The target is hydroxyproline O-galactosyltransferase GALT6 from Arabidopsis thaliana.

Target sequence: NIMELPCGLTLGSHITVVGKPRAAHSEKDPKISMLKEGDEAVKVSQFKLELQGLKAVEGEEPPRILHLNPRLKGDWSGKPVIEQNTCYRMQWGSAQRCEGWRSRDDEETVDGQVKCEKWARDDSITSKEEESSKAASWWLSRLIGRSKKVTVEWPFPFTVDKLFVLTLSAGLEGYHVSVDGKHVTSFPYRTGFTLEDATGLTINGDIDVHSVFAG

Starting nanobody, numbered sequentially along the chain: QLQLQESGPGLVKPSETLSLTCTVSGGSISSGGYYWGWIRQPPGKGLEWIGHIDYSGSTYYNPSLENRVTISVDTSKNQFSLKLSSVTAADTAVYYCARGRTDSWNEVLFDYRGQGTLVTVSS

All structures and binding outcomes here are computed predictions, not assay measurements.

## Variant 1: T102Y, V108K

Both changes are in the binder's CDR3, where Thr102 rests against target Lys31 and Val108 grazes target Met90. This variant and the reference, for now the starting design, are predicted to bind about the same.

The new side chains find no new partners, which may be why. Elsewhere, binder Gln41 loses its hydrogen bond to target Arg89. Neither change is kept.

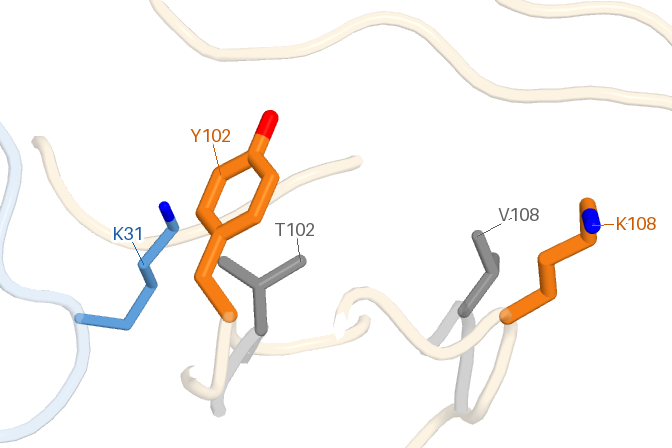
T102Y and V108K with target Lys31, showing old side chains in gray, new ones in orange and target residues in blue. These views use one predicted model apiece and draw its polar contacts as dashes; the description keeps to bonds found in a majority of the models.

## Variant 2: R101W, T102Y

In CDR3, Arg101 has no consistent target contact, while Thr102 touches target Lys31. With both replaced, predicted affinity drops.

Trp101 reaches target Met34, and Tyr102 stays on Lys31. These contacts don't explain the loss, though a bulky ring in place of a charged arginine might disturb the loop. The reference stands.

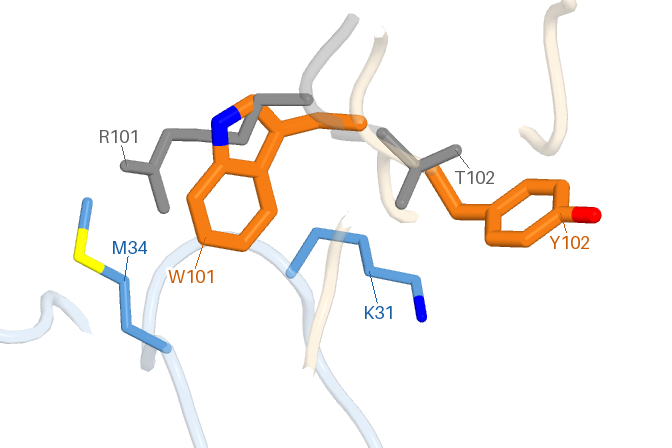
R101W and T102Y with target Lys31 and Met34.

## Variant 3: T102Y, D103Y, S104D

Alongside T102Y, this replaces CDR3's Asp103, which skims target Lys31 and Trp92, and Ser104, which hydrogen-bonds to target Gln46. The modelled variant engages the target slightly less strongly than the reference.

Tyr102 keeps the Lys31 contact and Tyr103 settles against Trp92, but Asp104 loses the Gln46 bond. A carboxylate may be a poor fit there, although its effect isn't isolated. All three changes are dropped.

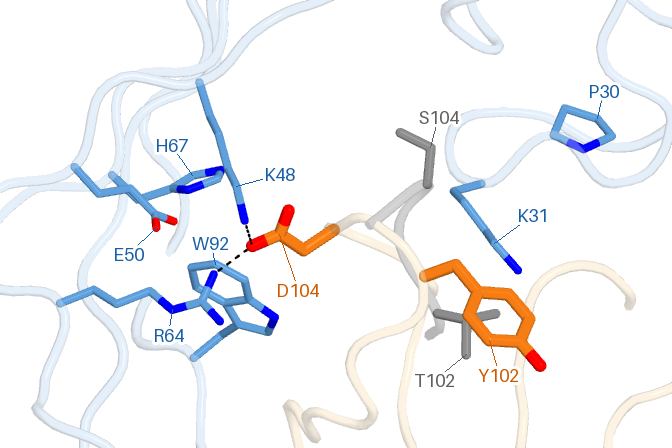
T102Y and S104D among target residues including Lys31, Lys48 and Trp92.

## Variant 4: N62A, P63D, T102Y

Thr102, beside target Lys31, now changes together with framework residues Asn62 and Pro63, neither of which has a stable target contact. This variant is expected to surpass the reference in binding.

Tyr102 spans target Lys31 and Met34, and binder Ser104 gains contact with target Ile32. A broad ring plausibly suits these long helical side chains, but the earlier T102Y variants show no gain, so the framework changes may contribute despite still making no contact. All three enter the new reference.

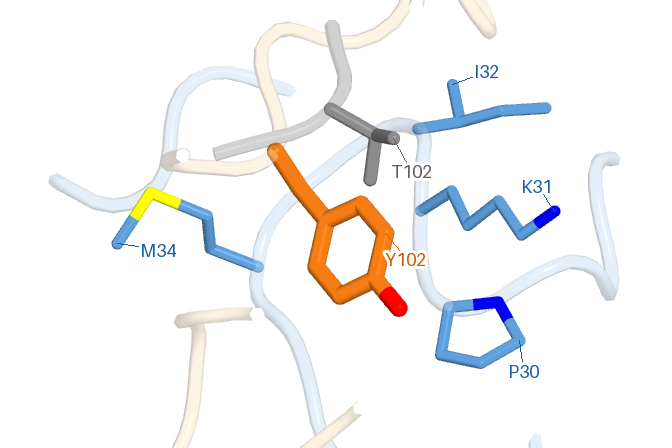
T102Y with target Pro30, Lys31, Ile32 and Met34.

## Variant 5: G32R, G33S, D63P, S104H

In CDR1, Gly32 has no regular partner and Gly33 grazes target Met34. Framework Asp63 is off the interface, while CDR3's Ser104 touches target Ile32 and makes a backbone hydrogen bond to target Gln46. Together, the changes seem inconsequential for predicted binding.

Arg32 bonds to the backbone of target Lys36. His104 contacts target Glu27, Pro30, Ile32 and Val44 and adds hydrogen bonds to the target backbone. However, binder Trp105 loses its hold on target Asn69, possibly offsetting these gains. Nothing is kept.

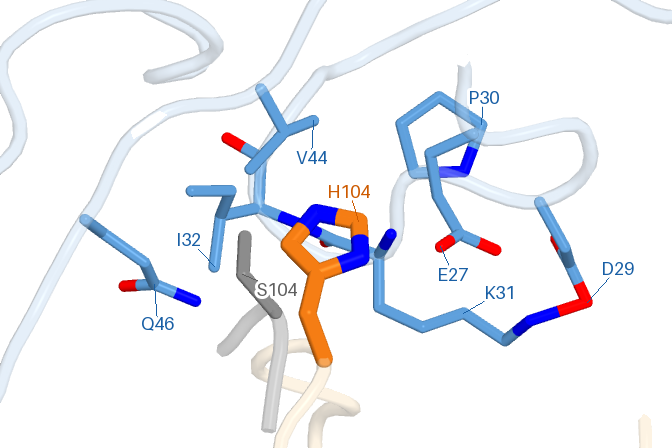
S104H among target residues including Glu27, Ile32, Val44 and Gln46.

## Variant 6: G33S, Y112S

CDR1's Gly33 only brushes target Met34, and CDR3's Tyr112 has no lasting contact. Set against the reference, the variant is predicted to bind about equally.

Ser33 has no steady partner and Ser112 just reaches target Gln91, suggesting that both positions are peripheral. The reference is unchanged.

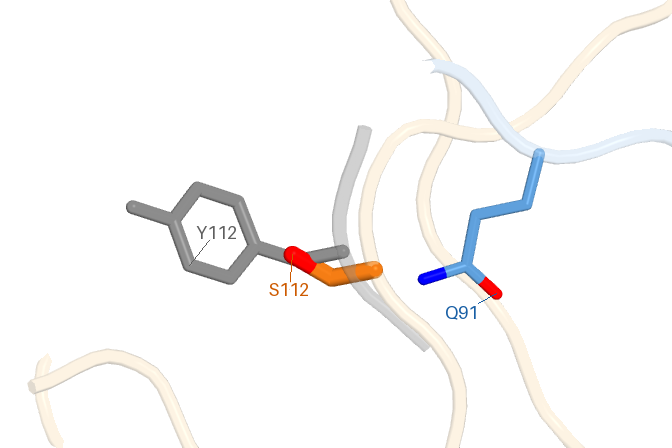
Y112S with target Gln91.

## Variant 7: S104L, N106Q

In CDR3, Ser104 contacts target Ile32 and Gln46, and Asn106 lies against target Lys31. With these changes, computed affinity climbs slightly.

Leu104 retains the backbone hydrogen bond to Gln46 and nestles among target Leu35, Val44 and Gly74. Gln106 meets target Asp29 and Ile32. Leucine probably fills this partly hydrophobic patch better than serine, though either change could be responsible. Both are carried forward.

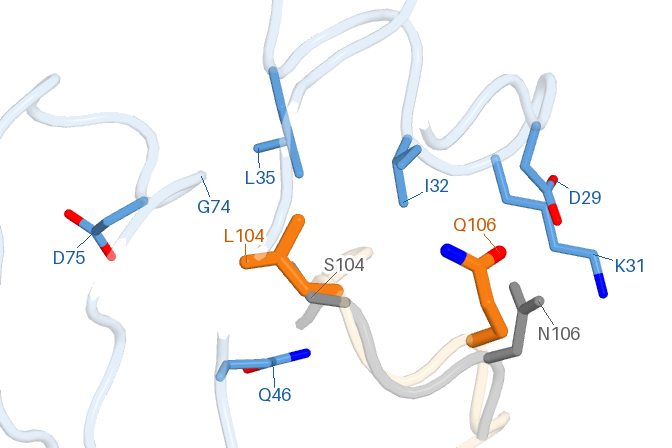
S104L and N106Q with target residues including Asp29, Ile32, Leu35 and Gln46.

## Variant 8: D111Y

Asp111, late in CDR3, makes glancing contact with target Gln91 and Trp92. The D111Y variant is predicted to engage the target less strongly than the reference.

Tyr111 lies against Trp92, but binder Leu104 loses target Val44, and binder Arg113 ends up near target Arg89. Lost packing and repulsion between the arginines may outweigh the aromatic contact. Asp111 stays.

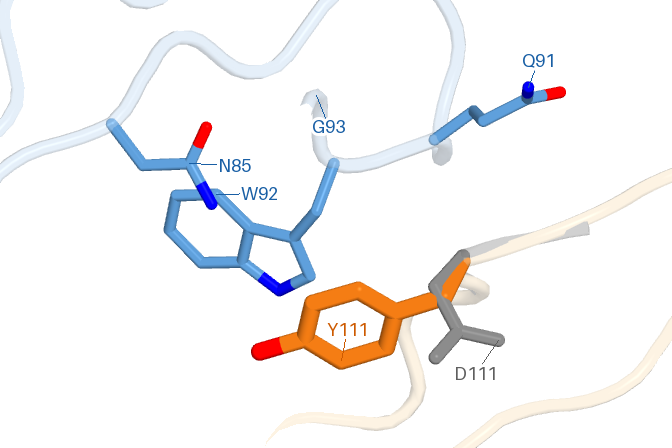
D111Y with target Asn85, Gln91, Trp92 and Gly93.

## Variant 9: A62N, Q106N, Y112H

Framework Ala62 has no target partner. In CDR3, Gln106 touches target Asp29 and Ile32, and Tyr112 grazes target Gln91. Given these changes, the variant is expected to edge past the reference in binding.

Asn106 hydrogen-bonds to Asp29, while Asn62 and His112 add no contacts. The shorter amide may be better placed for that carboxylate, but it isn't tested alone. This becomes the reference, with positions 62 and 106 back to their starting residues.

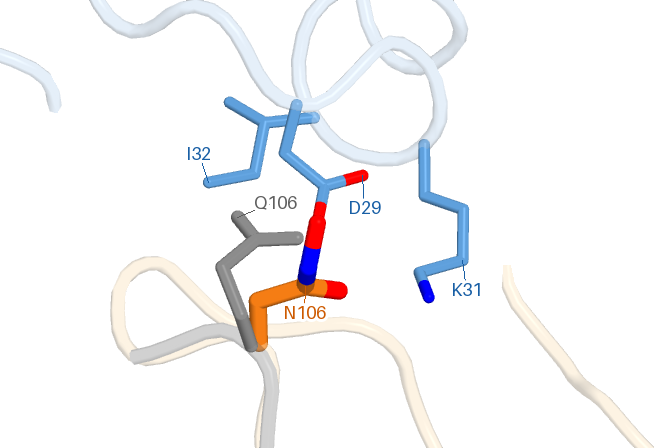
Q106N with target Asp29, Lys31 and Ile32.

## Variant 10: Y102D, W105S, V108I

In CDR3, Tyr102 covers target Lys31 and Leu35, and Val108 skims target Met90. Trp105 sits against target Gln46, Phe47, Lys48, Asn69 and Gly205, hydrogen-bonding to Gln46 and Asn69. The combination appears unfavorable to predicted binding.

Ser105 hardly reaches the target, Ile108 remains marginal, and binder Phe110 loses its packing on Met90. Asp102 does form hydrogen bonds with target Ser33 and the Met34 backbone. Losing the broad indole surface is the likeliest cause, although three residues change at once. None is kept.

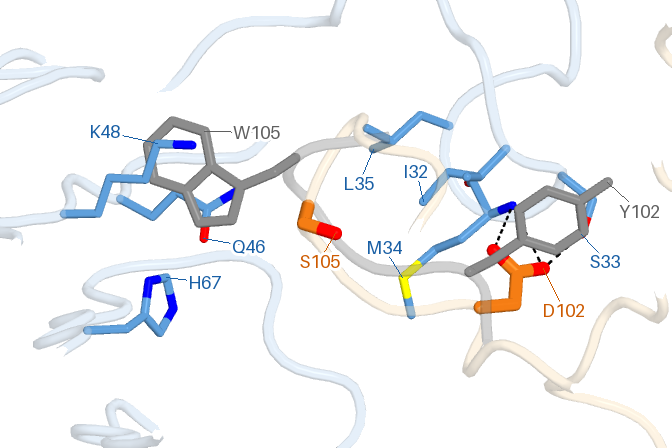
W105S and Y102D with target residues including Ser33, Met34, Gln46 and Lys48.

## Variant 11: G32R, H112S

CDR1's Gly32 makes no steady contact, and CDR3's His112 brushes target Gln91. In the prediction, variant and reference bind about the same.

Arg32 bonds to the backbone of target Lys36 and forms a salt bridge with target Glu37, while binder Tyr102 loses target Leu35. Surface salt bridges often gain little because water competes for both charges, which may apply here. The reference stands.

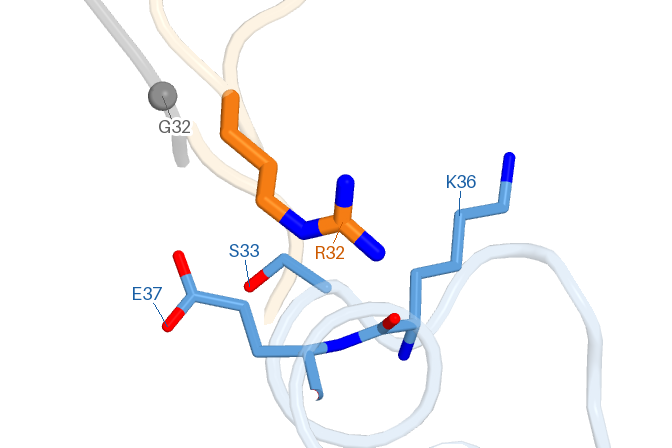
G32R with target Ser33, Lys36 and Glu37.

## Variant 12: L104F, H112S

In this reference, binder Leu104 contacts target Ile32, Val44, Gln46, Arg71 and Gly74, while His112 just reaches target Gln91. With both changed, modelled affinity is preserved.

Phe104 meets target Glu27, Ile32, Leu35, Val42 and Val44 but lacks leucine's backbone bond to Gln46, and Ser112 stays marginal. It looks like an even trade between two hydrophobic fits. Neither change is adopted.

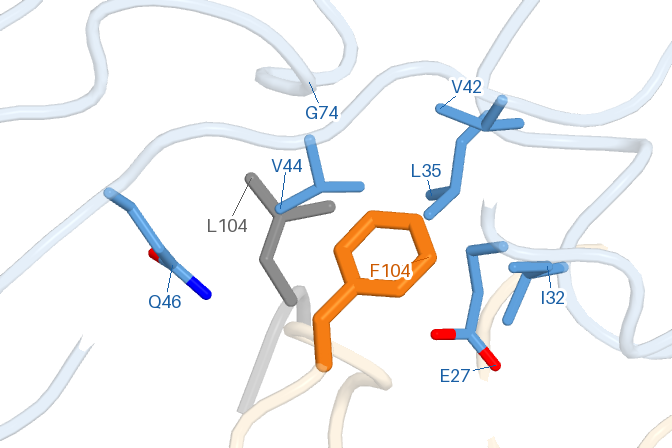
L104F with target residues including Glu27, Ile32, Leu35 and Val42.

## Variant 13: G32R, L104F

This pairs a change at CDR1's unengaged Gly32 with one at Leu104, which sits by target Ile32, Val44 and Gln46. The variant is computed to engage the target about as strongly as the reference.

Arg32 bonds to the target backbone at Met34 and Lys36, and Phe104 occupies much the same patch as in variant 12. Binder Gln41 and Trp105 lose their bonds to target Arg89 and Asn69, respectively, perhaps cancelling any gain. The reference remains.

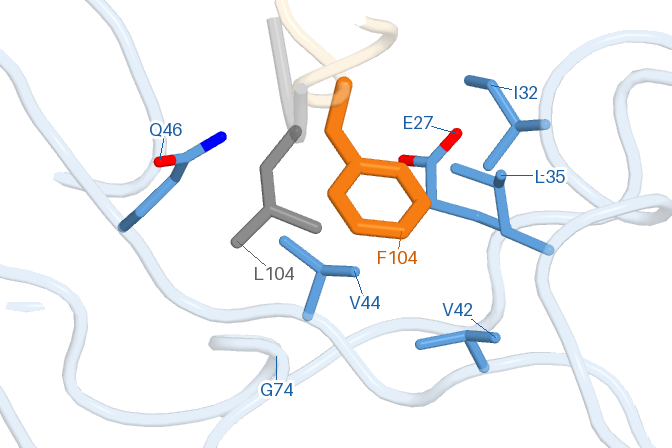
L104F with target residues including Ile32, Val44 and Gln46.

## Variant 14: G32R, D63P, L104F

The same changes at Gly32 and Leu104 now come with one at framework Asp63, which has no target partner. This variant is expected to surpass the reference slightly in binding.

Arg32 bonds to the backbone of target Met34, and Phe104 contacts target Glu27, Ile32, Val42 and Val44. Binder Trp105 trades target Asn69 for Asn204. Only Pro63 separates this from variant 13, and it makes no contact. Proline might steady the framework, but variant 4 improves while removing it, so any benefit seems to depend on context. All three changes join the reference.

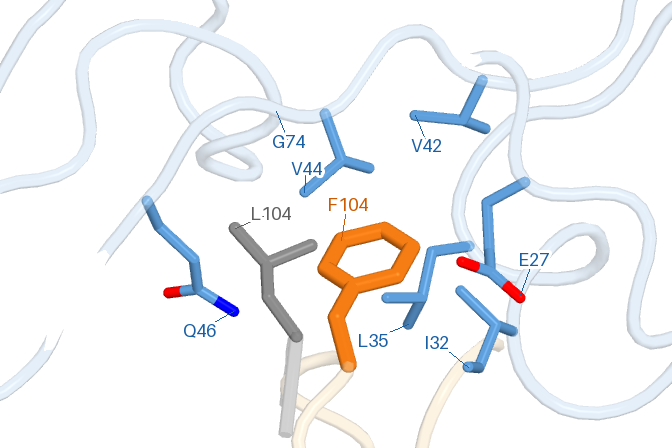
L104F with target residues including Glu27, Ile32, Val42 and Val44.

## Variant 15: D111W

CDR3's Asp111 still only skims target Gln91 and Trp92. Placed in the reference, D111W seems inconsequential for predicted binding.

Trp111 lies against Trp92 and target Ala95. Taken with D111Y, this suggests that extra aromatic contact here offers no net benefit. Asp111 is retained.

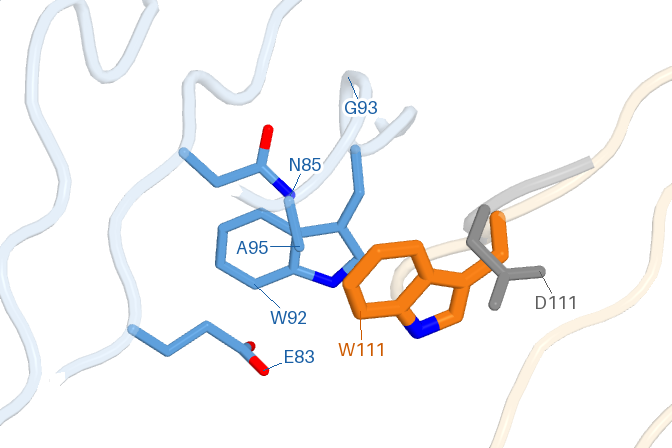
D111W with target residues including Trp92 and Ala95.

## Variant 16: G33S, F104H, H112Y

Binder Phe104 rests on target Glu27, Ile32, Val42 and Val44, while binder Gly33 and His112 graze target Leu35 and Gln91, respectively. Compared with the reference, the variant is predicted to bind more weakly.

His104 keeps three of those partners but loses Val42, and Ser33 and Tyr112 make little or no contact. A smaller, more polar ring probably suits the patch less well. That is compatible with variant 5, where histidine replaces only a serine, though neither variant isolates it. The changes are dropped.

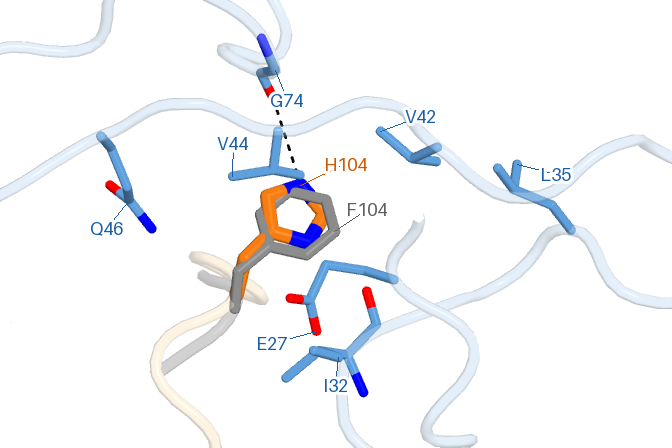
F104H with target residues including Glu27, Ile32, Val42 and Val44.

## Variant 17: Y60D

CDR2's Tyr60 lightly touches target Lys31. Where Y60D is made, predicted affinity holds about steady.

Asp60 forms a salt bridge with Lys31, while binder Arg113 loses a hydrogen bond to target Gln91. That loss, or the cost of stripping water from the charges, may absorb the gain. The change isn't kept.

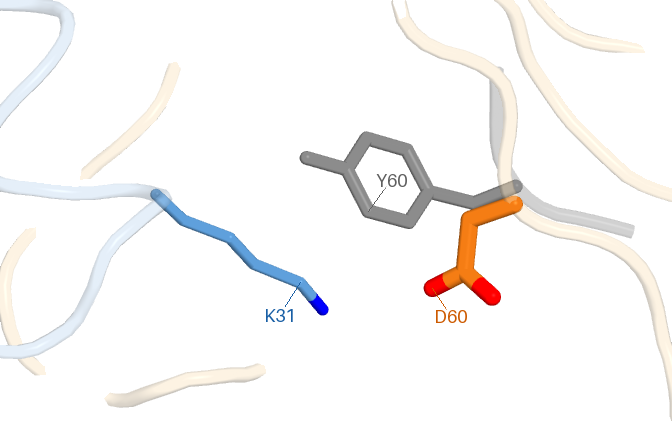
Y60D with target Lys31.

## What the predictions favor

The best design is variant 14, which is predicted to bind far better than the start. Its net changes are G32R, T102Y, S104F and Y112H.

Final sequence: QLQLQESGPGLVKPSETLSLTCTVSGGSISSRGYYWGWIRQPPGKGLEWIGHIDYSGSTYYNPSLENRVTISVDTSKNQFSLKLSSVTAADTAVYYCARGRYDFWNEVLFDHRGQGTLVTVSS

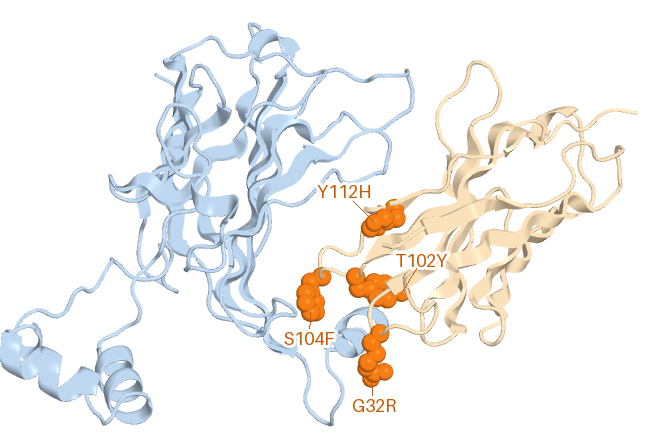
The final complex, with the target in pale blue, the binder in pale orange and side chains that differ from the start as orange spheres.

CDR3 carries most of the modelled interface. Binder Trp105 covers target Gln46, Phe47, Lys48, Asn204 and Gly205, and the acidic Glu107 pairs with target Lys48 and Arg64. Binder Leu109 and Phe110 supply hydrophobic contact around target Met90 and Trp92, with Phe110 also bonding backbone to backbone. The framework helps, with Ile39 and Trp49 on target Met90, and Gln41 and Leu47 on target Arg89. Of these binder residues only Trp105 is varied, so the case for the others rests on contacts alone.

Around that core, the predictions favor a hydrophobic leucine or phenylalanine at binder position 104, facing target Ile32 and Val44. The better combinations also have tyrosine at 102 against target Lys31. Binder Arg32, Pro63, Asn106 and His112 appear in slightly improved variants, but none shows a benefit as a lone change.

The predictions argue against shrinking Trp105, putting aspartate at 104, trading Phe104 for histidine, or placing tryptophan at 101, although each comes with other changes. Tyrosine at 111 is unfavorable on its own. New salt bridges at the rim bring no clear predicted gain, so preserve the CDR3 packing first.